Nanobody substitutions against sporulation initiation phosphotransferase F

The site on sporulation initiation phosphotransferase F from Pirellulaceae posed a problem of mixed chemistry. Its helices, strands and loops placed leucines, valines and other nonpolar groups beside acidic side chains and backbone polar groups. A binder had to cover the former without stripping water from the latter and leaving them unpaired.

Target sequence: MRNSEHPIMLITDDDRAFRETMAEVFARRGFEPILAANGDEAIHVAQGTTVHVALFDFHMPERTGLESISACRSLGINIPYILLTGGLDQAIATQAESVEVFSLLEKPVSIQIVTGVVKDAMASHYPWYEAGR

Starting nanobody: EVQLVESGGGLVQAGESLRLSCAASGSYYIFLTMGWYRQPPGKQREGVAAIKLFGDTEYAESVKGRFAISKANAKNTVYLQMNSLRPEDTAVYYCKVSAFGREYWGQGTQVTVSS

Structure prediction before any mutation:
Amino acid sequence: MRNSEHPIMLITDDDRAFRETMAEVFARRGFEPILAANGDEAIHVAQGTTVHVALFDFHMPERTGLESISACRSLGINIPYILLTGGLDQAIATQAESVEVFSLLEKPVSIQIVTGVVKDAMASHYPWYEAGR
Amino acid sequence: EVQLVESGGGLVQAGESLRLSCAASGSYYIFLTMGWYRQPPGKQREGVAAIKLFGDTEYAESVKGRFAISKANAKNTVYLQMNSLRPEDTAVYYCKVSAFGREYWGQGTQVTVSS
């Protein structure tokens, strides 16, 4: 039996230029990007749409990326989460482990690194995904 | 893709020192724990030393005071300095790195300590 899965990616960052750049990058790689400007938007999207992988920035107004991931996990949304942070400390690393992120990336980070980590997350989590498109 | 390459093993005489290294080639991941395990001939693999992301270390009782673990974060590399080696330290030494519920193991490097 053949399964035509379509990878859907949630991109959450309050930086509009970064969000839109990542959306273009991943759209060219066969993903359907869904954008969120903050944690509340991201949680809403994740409740209403099947999402396969999510990219969250840590520093956002009102609610951090980790708080947003924790909320999504509490709602039973158990997908690979990738966290970006401009400053890494022990508290962030401990919290990221407790909410079981797939990976943590410290900014500045290249587009090549972000795409590689997202592909790794997809390949490890979804048997239907073929990295290398 | 995380690939681990150990180096620095070999044959030494009792009382000598040896330094193992393990580099995560092509890796851009942040690892929460890096460490060393060993498998002596005919025995089960056992933990030797571990170092956490922010520097906390742990050691097996049999190696405390003789072995020192360290890392170079910029290179994603972990080291094991093995001083005052004894024949019972003879084993295949494996590096292990872990983060967020995933573990990665090296291929192993042989350390042989002759009396």

Numbering runs sequentially along each chain, with no antibody scheme. All structures and binding effects here were computed rather than measured, and they could be mistaken.

At the start, the binder's CDR1 lay across target Leu88, Ser103, Leu104, Ile113 and Val117, with further contacts at Glu97 and Asp120. CDR2 met the target's Leu88 to Gln90, and CDR3 reached the stretch from Ala96 to Leu104. Each candidate was made from the working design, the best so far, and compared with it.

1. S27N/A99G in the binder was predicted to strengthen binding. In CDR1, Ser27 had made no steady contact, whereas Asn27 rested against target Gly116 and hydrogen-bonded to its backbone and to Asp120. Position 99 in CDR3 had no lasting contact before or after, and binder Phe100 lost its packing on target Ser103. The longer reach of the amide offered a plausible explanation, though neither substitution was tested alone. Both entered the working design.

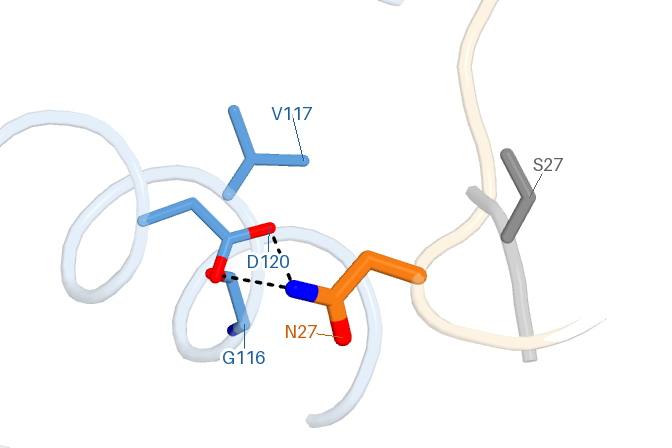
S27N near target Gly116, Val117 and Asp120, with the old binder laid onto the new pose; close-ups show old side chains in gray, new ones in orange and target residues in blue. Only one of the repeated predictions is pictured each time, with dashes for its possible hydrogen bonds; the text counts only contacts that most of the models share.

2. Candidate R102I showed a large loss in predicted affinity. Arg102 in the binder's CDR3 had packed against target Phe102 and hydrogen-bonded to its backbone, while Ile102 only grazed that residue. A short, branched hydrocarbon probably could replace neither arginine's reach nor its hydrogen-bond donors. Arg102 stayed.

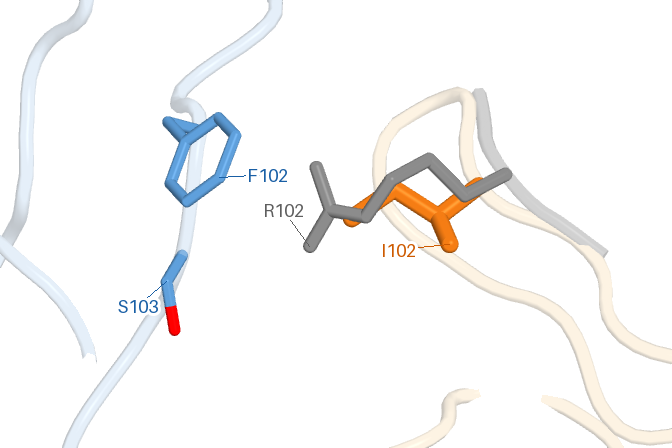
R102I beside target Phe102 and Ser103.

3. I30E/R102M was expected to make the binder far less potent than the working design. Ile30 in CDR1 had lain against target Leu104 and Leu105, but the candidate could not be placed reliably on the target. A carboxylate among leucines and the removal of binder Arg102's donors were both plausible costs. Neither substitution was kept.

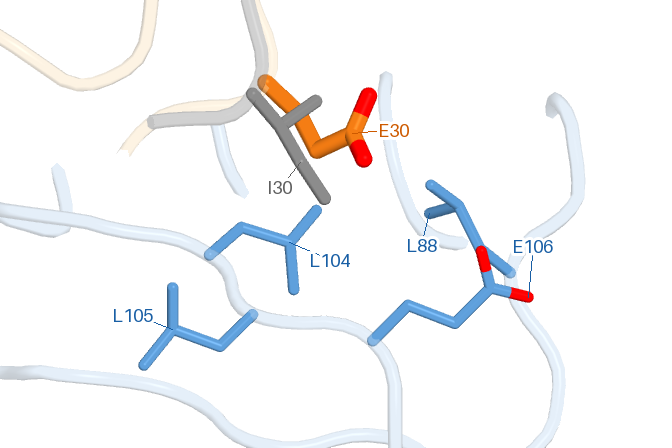
I30E with target Leu88, Leu104, Leu105 and Glu106.

4. With N27S/G101R, predicted binding dropped sharply, and the binding position became uncertain. The first substitution removed the amide that had engaged target Gly116 and Asp120. The second put a long cation in CDR3, where glycine had made no steady contact. Since the starting binder had also carried Ser27, Arg101 may have added a cost by disturbing the loop. The pair was discarded.

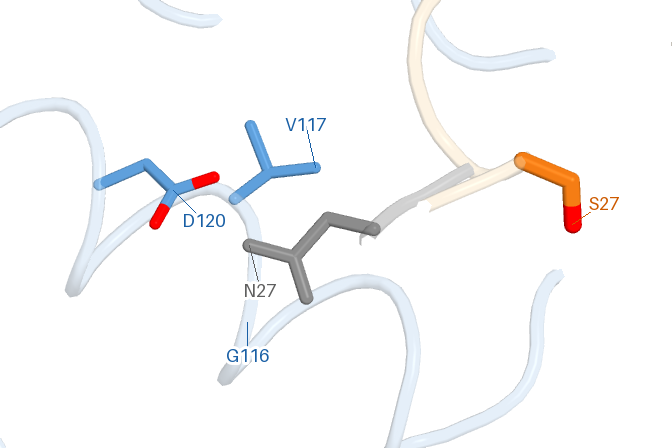
N27S near target Gly116, Val117 and Asp120, with the variant laid onto the earlier design's pose.

5. R102T in the binder greatly weakened modelled binding and left no dependable picture of the complex. Threonine can donate a hydrogen bond, but it was probably too short to reach the backbone of target Phe102 or cover that residue as arginine had. Polarity alone appeared insufficient, and Arg102 was retained.

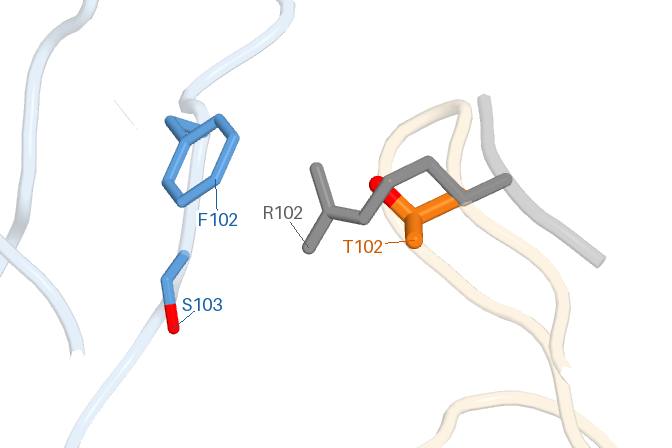
R102T beside target Phe102 and Ser103.

6. Candidate Y29F/F54Y gave a large loss in computed affinity. In CDR1, removing the hydroxyl of Tyr29 cost its hydrogen bond to target Asp120 and its packing on Val117 and Asp120, leaving only Ser103. In CDR2, Tyr54 bonded to the backbone of target Asp89 and Gln90 but gave up Phe54's contact with Leu88. Binder Ile30 also gained a backbone hydrogen bond with target Leu104. The new bonds apparently did not repay the losses, and both substitutions were dropped.

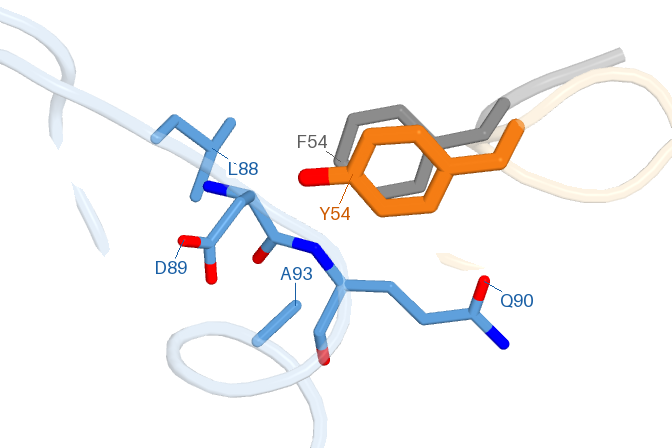
F54Y with target Leu88, Asp89, Gln90 and Ala93.

7. F54Y/R102T was predicted to leave the binder much less potent, and no trustworthy arrangement on the target emerged. It altered both the ring that had covered target Leu88 to Gln90 and the arginine that had met target Phe102. R102T alone had behaved similarly, so this said little about tyrosine. The working design stood.

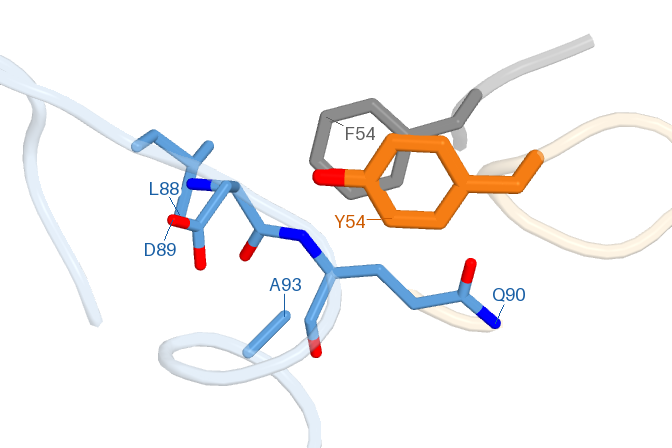
F54Y beside target Leu88, Asp89, Gln90 and Ala93.

8. Given F54Y alone, expected binding fell steeply. Tyr54 still packed on target Asp89 and Gln90 and hydrogen-bonded to the Asp89 backbone, but again lost Leu88. Satisfying the hydroxyl may have drawn the ring off that leucine, trading nonpolar burial for a bond that water could also supply. Phe54 stayed.

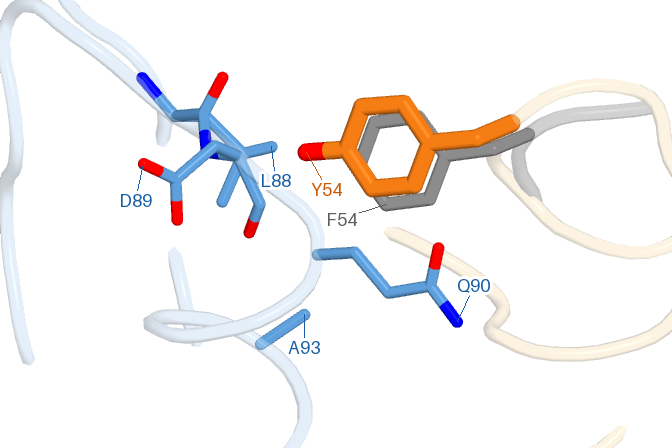
F54Y and the surrounding target residues Leu88, Asp89, Gln90 and Ala93.

9. I30V/M34Q in the binder's CDR1 strengthened predicted binding. Val30 kept isoleucine's contacts with target Leu104 and Leu105, added Leu88, and formed a backbone-to-backbone hydrogen bond with Leu104. Neither Met34 nor Gln34 steadily touched the target. Binder Leu53 gained packing on target Leu88 and binder Arg102 bonded to target Ser103, while binder Tyr29 lost its packing on Val117 and its bond to Asp120. The smaller valine may have let the loop settle against the target's strand, but an indirect effect of Gln34 could not be excluded. Both were carried forward.

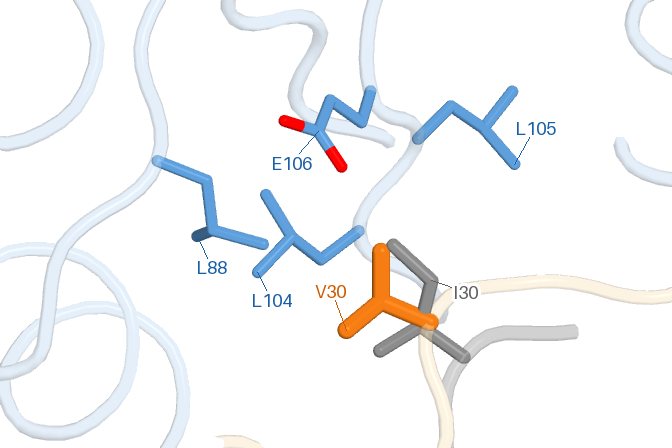
I30V with target Leu88, Leu104, Leu105 and Glu106.

10. Candidate L32Y/F100Y showed a large loss in modelled affinity and had no well-defined place on the target. Leu32 in CDR1 had leaned on target Glu97, and Phe100 in CDR3 had packed among target Ala96, Glu97, Val101 and Leu104. That largely nonpolar patch may have offered a hydroxyl no partner, or the larger ring at 32 may have crowded its neighbors. Neither was adopted.

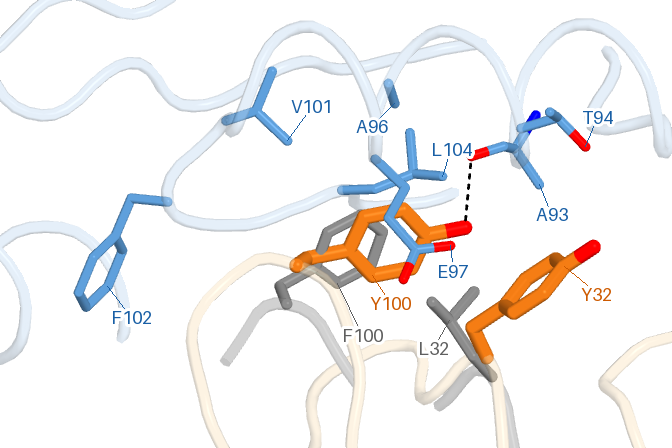
L32Y/F100Y with target residues including Ala93, Ala96, Glu97, Val101 and Leu104.

11. L32F/F54H was expected to render the binder far less potent. Phe32 packed on target Ala93 in place of Glu97. His54 kept target Asp89 and Gln90 but, like tyrosine, lost Leu88. A smaller, more polar ring seemed a poor cover for leucine, although the shift at 32 could also have contributed. The pair was set aside.

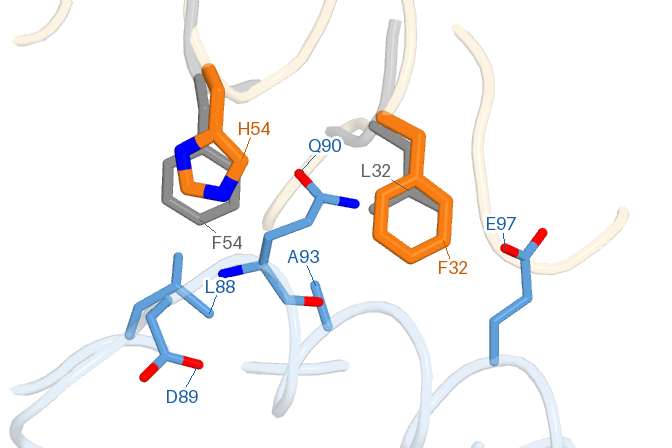
L32F/F54H with target Leu88, Asp89, Gln90, Ala93 and Glu97.

12. With V30M/F54R, computed binding dropped heavily. Met30 touched target Leu88, Leu104 and Glu106 but lost Leu105 and the backbone bond to Leu104. Arg54 lost target Leu88 and formed no salt bridge with Asp89, despite packing on it and Gln90. Binder Tyr28 and Tyr29 picked up other contacts, including Tyr29's bond to target Asp120, while Tyr29 and Arg102 of the binder both lost target Ser103. The longer side chains may have displaced the loops, and neither was kept.

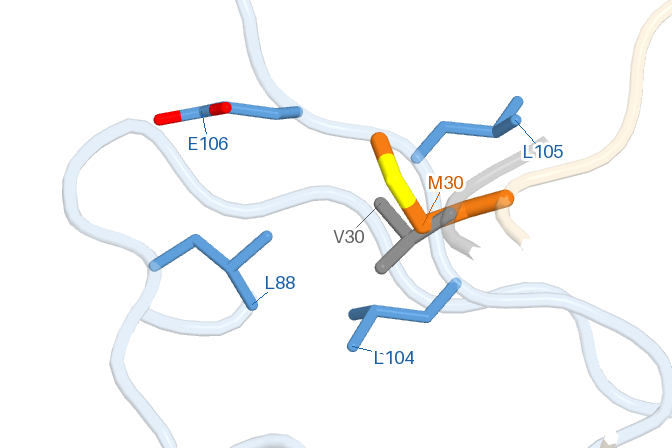
V30M with target Leu88, Leu104, Leu105 and Glu106.

13. V30L in the binder was predicted to weaken binding greatly. Leu30 packed only on target Leu104, losing Leu88, Leu105 and the backbone bond. The contacts of binder Leu53 with target Leu88 and binder Arg102 with target Ser103 also went, although binder Tyr29 regained its bond to Asp120. With hydrophobicity preserved, size and shape were the likely cause: valine is compact and branches next to the backbone, which suits strand-like pairing. Val30 remained.

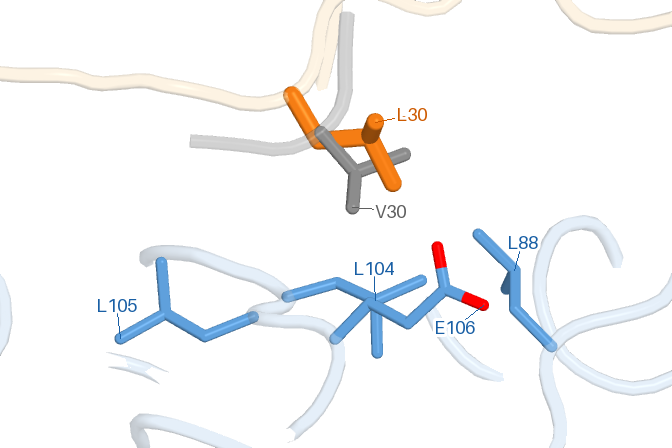
V30L beside target Leu88, Leu104, Leu105 and Glu106.

14. Candidate Y28L gave a gain in predicted affinity. Tyr28 in CDR1 had packed on target Ile113, whereas Leu28 only brushed Ile113 and Leu105. The contacts did not explain the gain, though a smaller side chain might have fitted the loop more easily. Leu28 joined the working design.

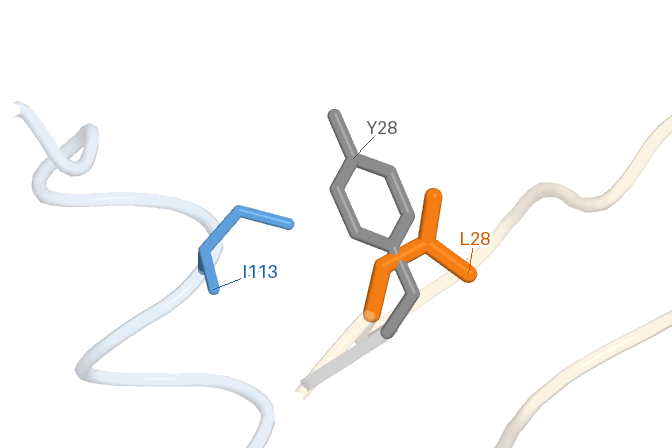
Y28L beside target Ile113.

15. N27E/R102L was modelled as making the binder much less potent, with no reliable bound arrangement. Glutamate would have brought a negative charge toward target Asp120 and could not donate to the Gly116 backbone as asparagine had. Leucine could not reproduce binder Arg102's bonds to target Phe102 and Ser103. Either might have sufficed, and both were dropped.

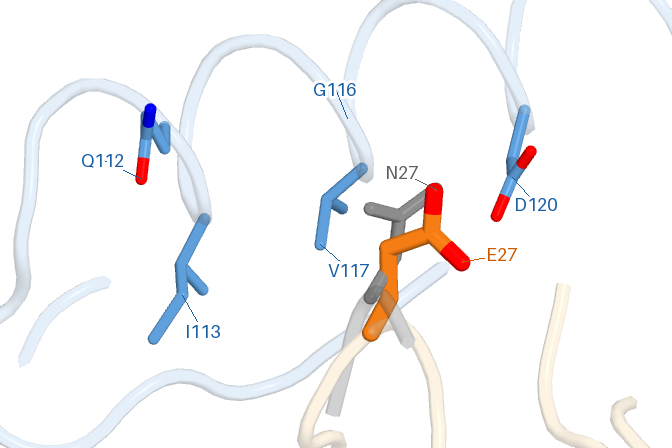
N27E with target Gln112, Ile113, Gly116, Val117 and Asp120.

16. Given G26N, predicted binding fell sharply. Gly26 in CDR1 had only skimmed target Ile113, and Asn26 made no steady contact. The neighboring Asn27 lost its hydrogen bonds to target Gly116 and Asp120 and its packing on Gly116, while binder Leu28 settled onto Ile113 and Gly116 and binder Tyr29 onto target Phe102. Glycine had probably allowed a backbone shape that aimed Asn27 at the helix, and it was retained.

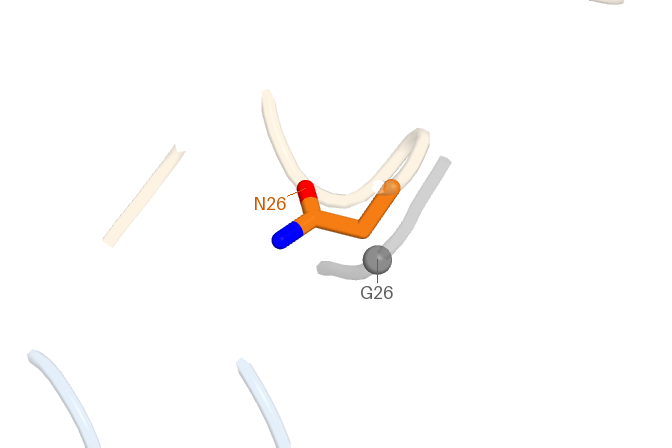
G26N in the binder, with no target residue close enough to be drawn.

17. N27L/L53F in the binder greatly weakened expected binding. Leu27 still touched target Gly116 but lost its packing on Asp120 and the amide's hydrogen bonds. In CDR2, Phe53 packed on target Leu88 as leucine had, but binder Phe54 lost that contact, perhaps crowded out by the new ring. The two costs could not be separated, and the pair was discarded.

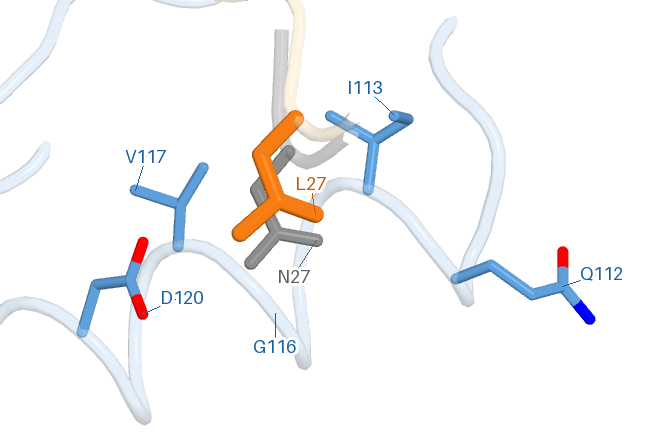
N27L with target Gln112, Ile113, Gly116, Val117 and Asp120.

18. Candidate N27F/F100L showed a large loss in computed affinity and could not be positioned with confidence. Phenylalanine at 27 had no polar group for target Gly116 or Asp120, and leucine at 100 offered less surface to span target Ala96, Glu97, Val101 and Leu104. Both explanations remained inferences, and neither substitution was kept.

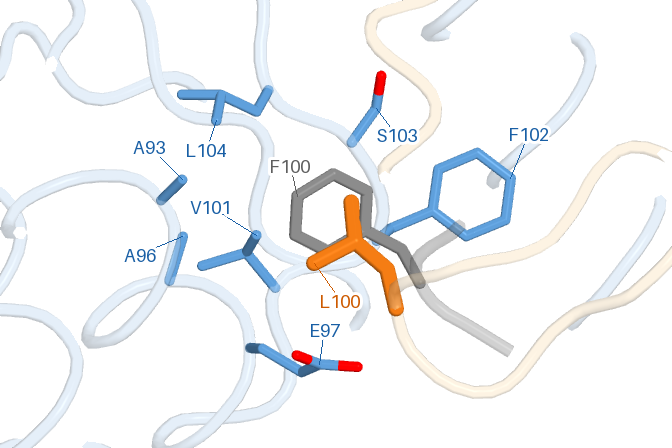
F100L with target residues including Ala96, Glu97, Val101 and Leu104.

The best design overall was candidate 14, carrying S27N/Y28L/I30V/M34Q/A99G. It was predicted to bind far better than the starting nanobody, with a confidently modelled interface.

Final sequence: EVQLVESGGGLVQAGESLRLSCAASGNLYVFLTQGWYRQPPGKQREGVAAIKLFGDTEYAESVKGRFAISKANAKNTVYLQMNSLRPEDTAVYYCKVSGFGREYWGQGTQVTVSS

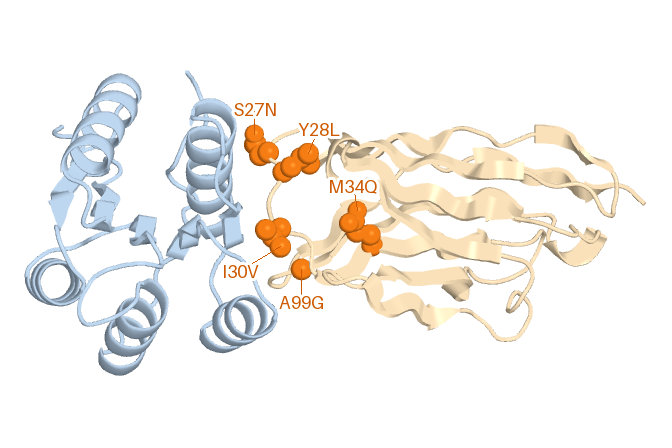
The whole final complex, with the target in pale blue, the binder in pale orange and side chains that differ from the start as orange spheres.

The predictions favored a nonpolar center with well-placed hydrogen-bond donors at its edges. In the center, compact Val30 of the binder fitted target Leu88, Leu104 and Leu105 and paired with the Leu104 backbone, while binder Leu53 and Phe54 shared Leu88. Binder Phe100 covered the patch from target Ala96 to Leu104 and binder Leu32 lay on Glu97, though these two were only ever replaced in double substitutions. At the edges, the models favored the binder's Asn27 amide for target Gly116 and Asp120, apparently supported by Gly26, and the long donor Arg102 for target Phe102 and Ser103. Leucine was preferred to tyrosine at binder position 28, and the separate roles of Gln34 and Gly99 remained unknown.

Single substitutions argued most clearly against shortening binder Arg102, adding a hydroxyl to Phe54, replacing Val30 with leucine or giving Gly26 an asparagine side chain. Paired ones also cautioned against charge at 27, 30, 54 or 101, nonpolar residues at 27, and aromatic rings at 32 or 53. An extra hydrogen bond was not enough in these predictions when it came at the expense of covering target Leu88.